# Side-chain swaps in a minibinder against a *Phlebotomus* hemolymph protein

A phenylalanine in a loop just ahead of a helix marks this site on a putative hemolymph juvenile hormone binding protein from *Phlebotomus*. The structures and outcomes described here were computed, not measured.

Target sequence: MEKWKIFLFINLLTLSSALSPFKPCKYKDSDCVVNLFNTILSLFGNEDTEFRGLDPLLIENATLTTKYTPTVHFKLLLLNTKLHGLRTLRALKATEIQEDFAGKENEIVLNAPQVTLHGPYKMKGKFHLIPLTSSGMCNITMYNVELTVKYTLDKIILNGETFVKTSNTMVDIKPESMQTQLDNIFNANKEIDDAVHEYINENWRDVFKDMKPSITKTFSKITEDVFNAISTKIPLKFLLKE

Starting binder, 67 residues: SKKEILKEFEDAASKADPKFKKLFKRLKKILLNHFAKHDDDDISDDDLVVAIIRLAYILAAMSLFDN

This is the structural model for those sequences.
């Protein structure tokens, strides 16, 4: 008799967990929000989900620049370049989402062991009157990267159903280390290209710092687009509850 | 001449931001190794020499206009 009650309880709990991947979070429950993000992230790149195209993520057109000056700067153009490893992101902590969350800022912290930007690139630079151009394949990998995402939530109505919309997104990117390879950099010979890559990779912190405002701007927009691509497919009632 | 090319390289290196010091050292090594393998004839037109001097000039110019 007790074994039958225990068996029924175990089966009901197991069935509920298996059948409810988008269990809504109570407001003010930050641990639930962390688990919700991790559930959604686990679906990235899965062929059987609408999230298969989120790892690798196609970046059709993006521009990363060094610190801007009127006479000296580089532009790195990403043209149909793929971002790998978003499915390895894990949410670590999140702010409490309030019942009156509309228009309020929230934050989530995530970590990934490795993310890689791989694909076609063009580089355009100007130093005084000297134009510099190069193109080829890039491989830019960040290791043990921490992402801090600040974002604002609002409500929208689509076809009579309430959804969440994300705006004012700001991503802070903190890699532990970084490796860069740009084929044909500066259109120089192999020995010179190897020397330039050694400089970039030994001094990646300074190079990253110089580009960080542009990296932040670009990936904040990409993050917001990803958030909204997901949240306009999942009604609010499946994400948050009283 | 090799001597004139090296002087031009060192002049660029002296004007460059210290953050490029290790890169200039490595470029100098490449240049000197190339000089050891080639005669003075038309060395100023050599593709590797031209590329190194162009890069040295760019790095020096970056240091002057980094505001």
């Amino acid at each position: 008799m007790e074994k039958w009650k225990i068996f029924l309880f175990i089966n009901l709990l197991t069935l509920s967990s298996a059948l409810s991947p988008f269990k809504p979070c109570k407001y003010k429950d930050s641990d639930c929000v962390v688990n919700l993000f991790n559930t959604i992230l686990s679906l990235f790149g899965n062929e059987d989900t609408e999230f298969r195209g989120l790892d690798p993520l196609l970046i059709e057109n993006a521009t990363l620049t060094t610190k801007y000056t009127p006479t000296v700067h580089f532009k790195l153009l990403l043209l149909n370049t793929k971002l790998h490893g978003l499915r390895t992101l894990r949410a670590l902590k999140a702010t409490e989402i309030q019942e009156d969350f509309a228009g309020k800022e929230n934050e989530i912290v995530l970590n990934a062991p490795q993310v890689t930007l791989h694909g076609p690139y063009k580089m355009k630079g100007k130093f005084h009157l000297i134009p510099l151009t190069s193109s080829g394949m890039c491989n830019i990998t960040m290791y043990n990267v921490e992402l801090t995402v600040k974002y604002t939530l609002d409500k929208i109505i689509l076809n009579g159903e309430t959804f969440v919309k994300t705006s004012n997104t700001m991503v802070d990117i903190k890699p532990e280390s970084m490796q860069t390879q740009l084929d044909n950099i500066f259109n120089a010979n192999k020995e010179i290209d190897d020397a330039v890559h050694e400089y970039i990779n030994e001094n990646w912190r300074d190079v990253f710092k110089d580009m960080k405002p542009s990296i932040t701007k670009t990936f904040s927009k990409i993050t917001e687009d990803v958030f909204n691509a997901i949240s306009t497919k999942i009604p609010l009632k499946f994400l948050l509850k009283e | 001449s090799k001597k004139e090319i090296l002087k031009e390289f060192e002049d660029a290196a002296s004007k460059a931001d210290p953050k490029f010091k290790k890169l200039f050292k490595r470029l100098k090594k490449i240049l000197l190794n190339h000089f050891a393998k080639h005669d003075d004839d038309d060395i100023s037109d050599d593709d590797l020499v031209v590329a190194i001097i162009r890069l040295a000039y760019i790095l020096a110019a970056m240091s002057l206009f980094d505001n």

The binder's second helix lay along the target helix bearing Glu191 to Glu202. Its third helix reached from the loop carrying Phe186 across to the strand residues Val72, Phe127 and Leu132.

## Step 1. Ile58→Phe

The Ile58→Phe variant, built from the starting design, was predicted to be the weaker binder. Ile58, on the third helix, had packed against the target's Phe127 and Leu132. The variant could not be docked reliably, perhaps because a rigid ring was too bulky for this hydrophobic patch.

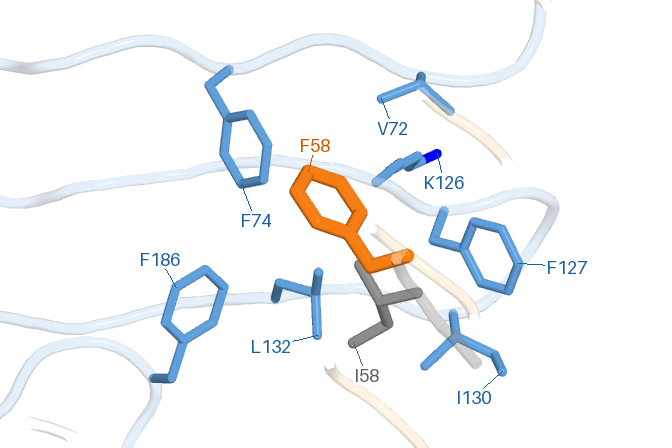
Ile58→Phe near the target's Phe127 and Leu132, with the old side chain gray, the new one orange and target residues blue. Throughout, dashed lines are the polar contacts of just the one model drawn; a bond that most other predictions lack is treated as absent in the text.

## Step 2. Leu23→Tyr and Tyr57→Phe

Leu23→Tyr with Tyr57→Phe was flagged as probably looser in predicted binding than the starting design. Leu23, on the second helix, had rested on the target's Ala195 and Tyr199, while Tyr57 had no consistent partner. No dependable complex emerged. Crowding at position 23 was plausible, but the swaps were not separated.

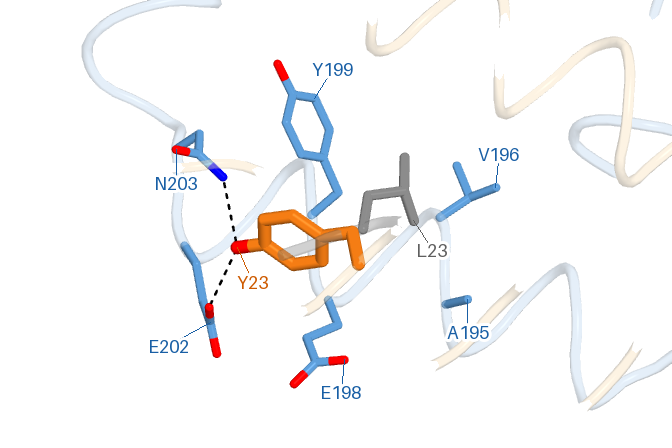
Leu23→Tyr beside the target's Ala195 and Tyr199.

## Step 3. Ile30→Lys

Relative to the starting design, Ile30→Lys was predicted to disfavor complex formation. Ile30, on the second helix, had packed against the target's Glu191. Lysine offered a complementary charge, yet the variant's placement was uncertain, suggesting that nonpolar packing mattered more here.

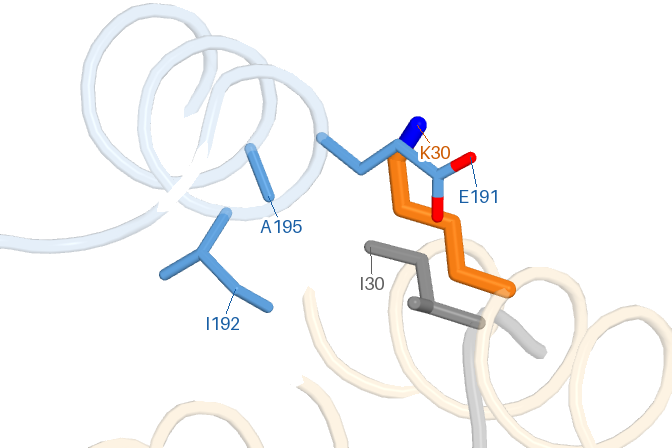
Ile30→Lys near the target's Glu191 and Ile192.

## Step 4. Leu48→Val

The Leu48→Val variant was predicted to bind more strongly than the starting design. Leu48, early in the third helix, had pressed on the target's Asn189, whereas valine only grazed Asn189 and Ile192. Further along, binder Arg54 gained packing on Ile130, and binder Phe65 on Thr69. The shorter side chain may have let the helix settle better. This variant became the best design so far.

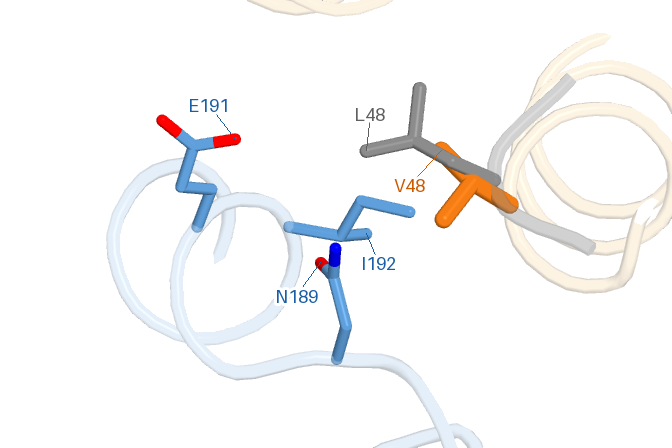
Leu48→Val near the target's Asn189 and Ile192.

## Step 5. Arg26→Phe and Leu55→Val

Arg26→Phe with Leu55→Val was flagged as probably far looser in modelled binding than the best design so far. Binder Arg26 had packed on the target's Ala195 and formed a salt bridge with Glu198, and binder Leu55 had leaned on Phe186. The variant had no trustworthy bound position. Losing the charge, shortening the hydrophobic side chain, or both could have been responsible.

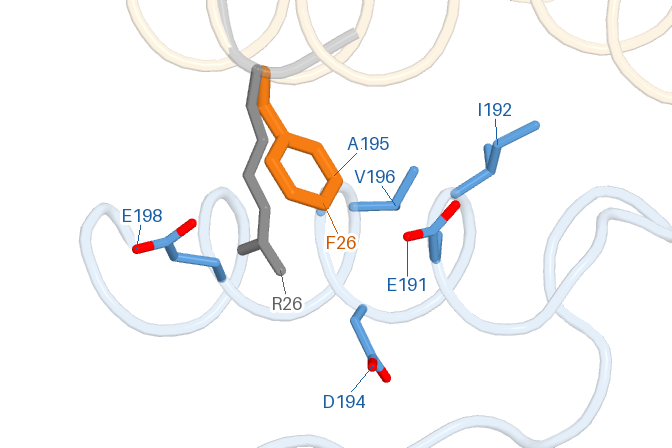
Arg26→Phe near the target's Ala195 and Glu198, with the variant laid onto the earlier design's pose.

## Step 6. Ala51→Glu

Relative to the best design so far, Ala51→Glu was predicted to disfavor binding. Ala51, on the third helix, had only brushed the target's Ile192. The larger, charged replacement yielded no reliable complex, so contacts could not explain the result.

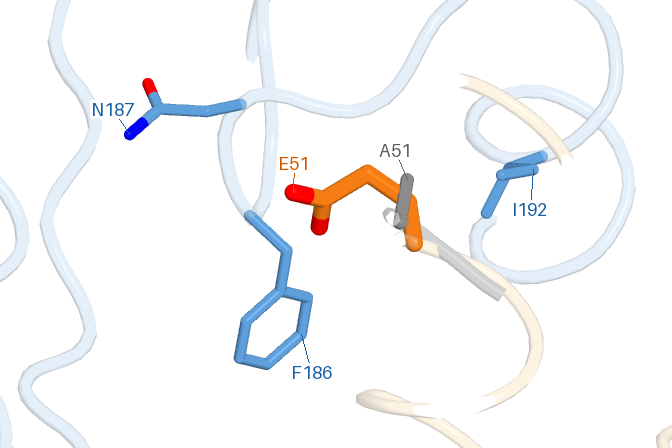
Ala51→Glu near the target's Phe186, Asn187 and Ile192.

## Step 7. Ile52→Val and Ala61→Gly

The variant with Ile52→Val and Ala61→Gly was computed to be a much weaker binder. On the third helix, Ile52 had packed against the target's Ile192, and Ala61 had lightly touched Val72. The variant found no convincing placement. Both swaps removed nonpolar surface, and glycine can destabilize a helix, but neither was tested alone.

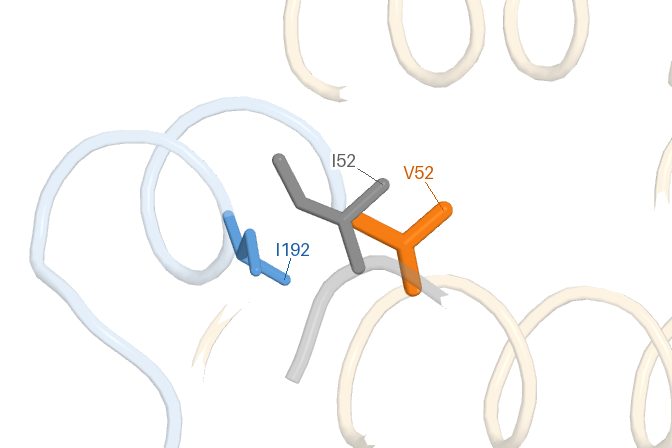
Ile52→Val beside the target's Ile192.

## Step 8. Leu27→Met and Ala51→Gly

Leu27→Met with Ala51→Gly was flagged as probably far looser in predicted binding. Binder Leu27 had skimmed the target's Ile192 and Ala195, and binder Ala51 had skimmed Ile192. The variant's docking was unresolved. Such light contacts hardly explained so large a loss, though added flexibility may have unsettled the helices.

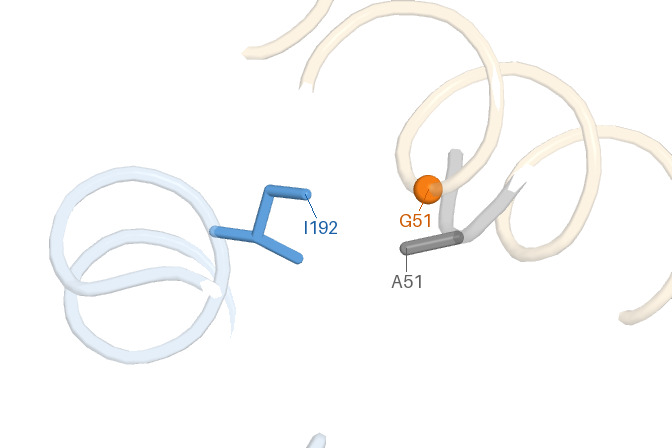
Ala51→Gly near the target's Ile192.

## Step 9. Ala51→Glu and Arg54→Gln

Relative to the best design so far, Ala51→Glu with Arg54→Gln was predicted to favor complex formation. Where alanine had grazed the target's Ile192, Glu51 packed on Phe186 and Ala188 and hydrogen-bonded to the backbone of Asn187 and Ala188. Arg54 had packed on Ile130 and bonded to the Pro131 backbone, but Gln54 held no steady contact. Binder Val48 gained Ala188, while binder Met62 traded Phe127 for Val72.

Because Glu51 alone had fared worse in step 6, its effect seemed to depend on its neighbor. Arginine, one turn away, may have diverted the carboxylate from the loop's backbone amides. Both swaps were carried forward.

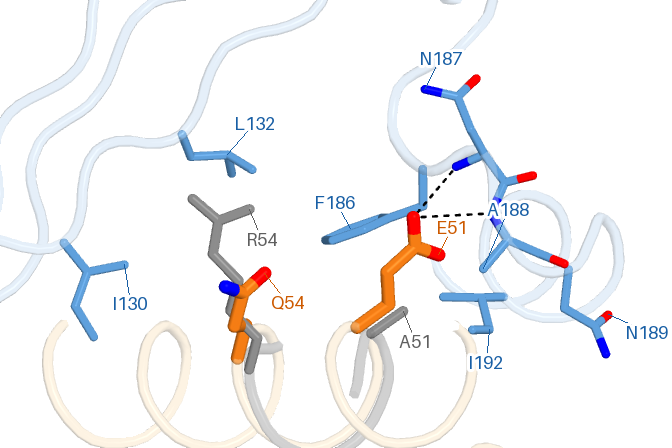
Ala51→Glu and Arg54→Gln near the target's Ile130, Phe186, Asn187 and Ala188.

## Step 10. Arg26→Lys and Phe65→Ala

The variant with Arg26→Lys and Phe65→Ala was predicted to be the stronger binder. Lys26 kept arginine's salt bridge to the target's Glu198 and its packing on Ala195, but not on Asp194. Near the binder's end, Phe65 had lain on Thr69, Pro70 and Thr71, whereas alanine met Val72, which binder Met62 released.

Binder Gln54 and Tyr57 now packed on Ile130, and Gln54 bonded to the Pro131 backbone. Removing the ring may have reseated the helix, although neither swap was isolated. Both were kept.

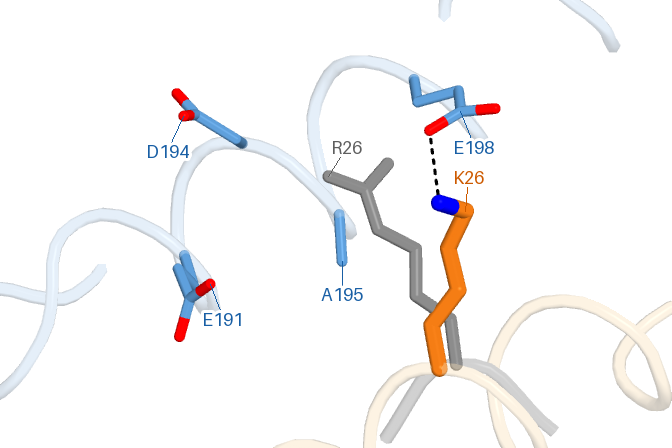
Arg26→Lys near the target's Asp194, Ala195 and Glu198.

## Step 11. Leu55→Val

Leu55→Val was flagged as probably far looser in computed binding than the best design so far. Valine still touched leucine's target partners, Phe186 and Val196, but binder Ile58 lost Ile130 and binder Met62 lost Phe127. Leucine's longer reach may have held the third helix in register, which would also fit step 5.

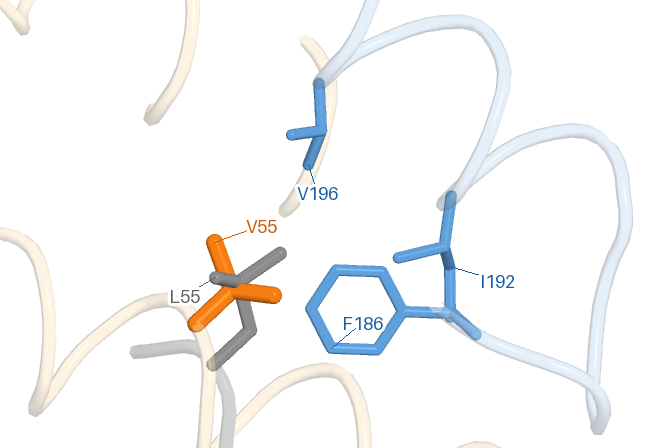
Leu55→Val beside the target's Phe186 and Val196.

## Step 12. Asp47→Leu and Ala61→Phe

Relative to the best design so far, Asp47→Leu with Ala61→Phe seemed to leave predicted binding essentially unaffected. Either residue at binder position 47 only grazed the target's Ala188. Ala61 had packed on Phe127, whereas phenylalanine lay on His128 and Ile130, and binder Glu51 added packing on Asn187. The extra hydrophobic bulk brought no evident net benefit, and neither swap was kept.

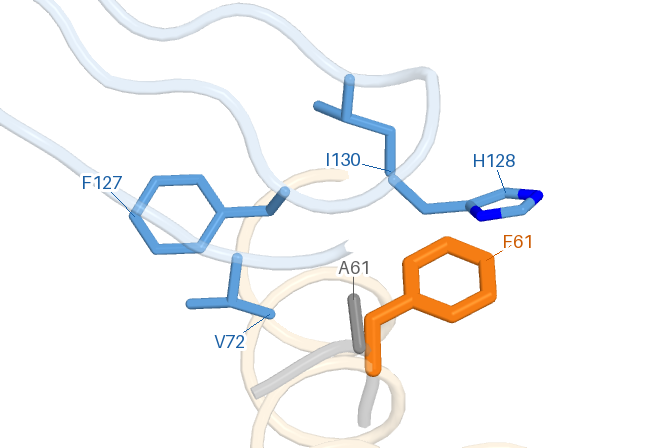
Ala61→Phe near the target's Phe127, His128 and Ile130.

## Step 13. Glu51→Ala

The Glu51→Ala variant was predicted to be a much weaker binder. Alanine still touched the target's Phe186 but lost glutamate's packing on Ala188 and its backbone hydrogen bonds to Asn187 and Ala188. Binder Val48 also left Ala188, and binder Gln54 left Ile130 and Pro131. With glutamine at position 54, Glu51 therefore appeared to anchor this part of the helix, and it stayed.

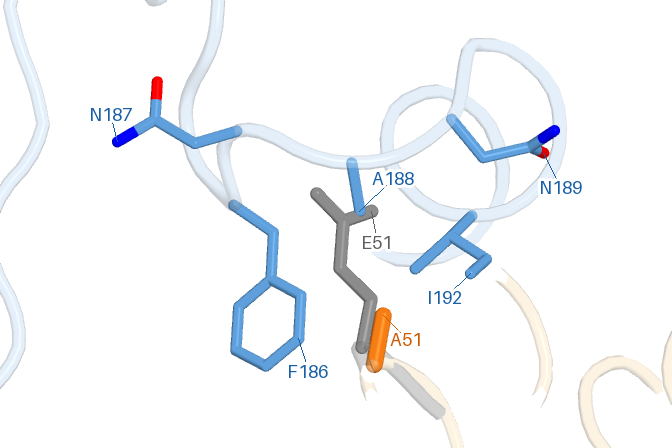
Glu51→Ala beside the target's Phe186, Asn187 and Ala188.

## Step 14. Tyr57→Gln and Met62→Ile

Tyr57→Gln with Met62→Ile was flagged as probably tighter in modelled binding than the best design so far. Binder Gln57 packed on the target's Ile130, as tyrosine had. Binder Ile62 kept methionine's contact with Phe127 and added Tyr68. A branched, less flexible side chain may have suited these aromatic rings, but the credit could not be divided. Both swaps were carried forward.

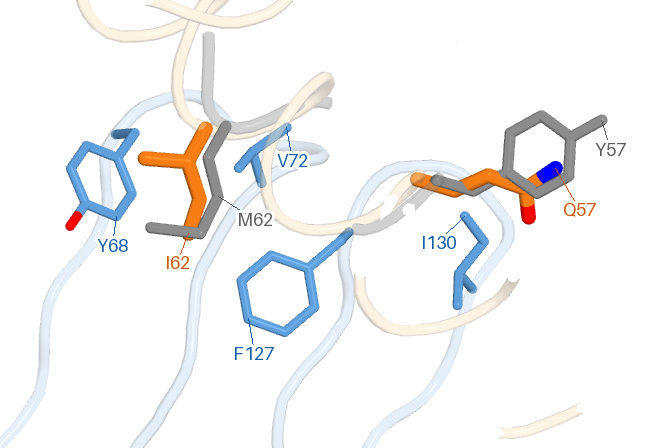
Met62→Ile and Tyr57→Gln near the target's Tyr68, Phe127 and Ile130.

## Step 15. Lys19→Leu

Relative to the best design so far, Lys19→Leu was predicted to disfavor complex formation. Binder Lys19 had brushed the target's Tyr199 and Asp206. Leucine brushed only Tyr199, and binder Ile62 lost Tyr68. A positive charge probably suited this acidic edge better, even without a salt bridge, and lysine was retained.

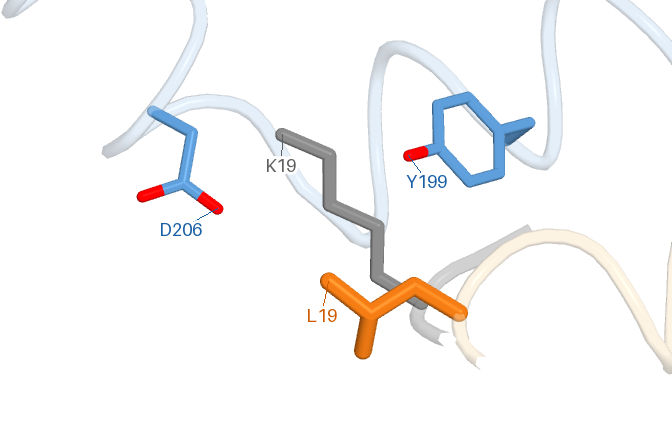
Lys19→Leu near the target's Tyr199 and Asp206.

## The final design

The step 14 design was the best overall, with a confidently modelled interface and far better predicted binding than the start. It carried Arg26→Lys, Leu48→Val, Ala51→Glu, Arg54→Gln, Tyr57→Gln, Met62→Ile and Phe65→Ala.

Final sequence: SKKEILKEFEDAASKADPKFKKLFKKLKKILLNHFAKHDDDDISDDDVVVEIIQLAQILAAISLADN

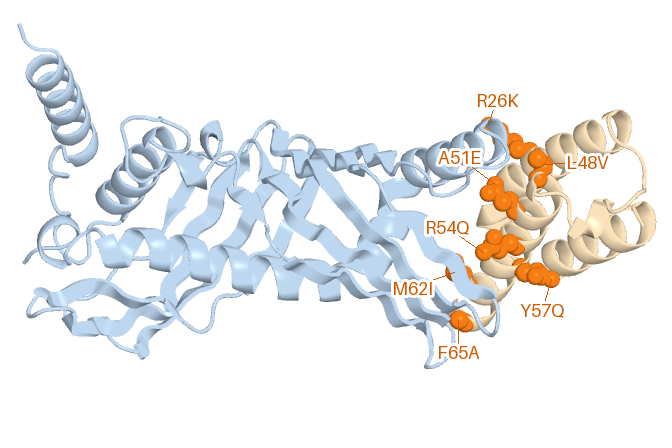
The final complex, with the target pale blue, the binder pale orange and side chains differing from the start as orange spheres.

## What the target favored

On the binder's third helix, the predictions favored Glu51 against the backbone of the target's Asn187 and Ala188, provided position 54 held glutamine rather than arginine. They also favored aliphatic side chains of particular sizes: valine at 48 by the loop, leucine at 55 on Phe186 and Val196, and isoleucine at 58 on Phe127, Ile130 and Leu132. Binder Ile52 on Ile192, Ile62 on Tyr68 and Phe127, and a small Ala65 belonged to the preferred design, though none was varied alone.

On the second helix, the preferred design set nonpolar Phe20, Leu23 and Ile30 against the target stretch from Glu191 to Tyr199. Binder lysines at 19, 22 and 26 faced the acidic Asp206, Glu202 and Glu198.

The predictions argued against phenylalanine at 58, lysine at 30, valine at 55, leucine at 19 and removing Glu51 once Gln54 was present. Less directly, they discouraged aromatics at 23 or 26 and glycine in the third helix. Binder Asp66 remained close to the target's Asp210, a possible repulsion that no swap examined.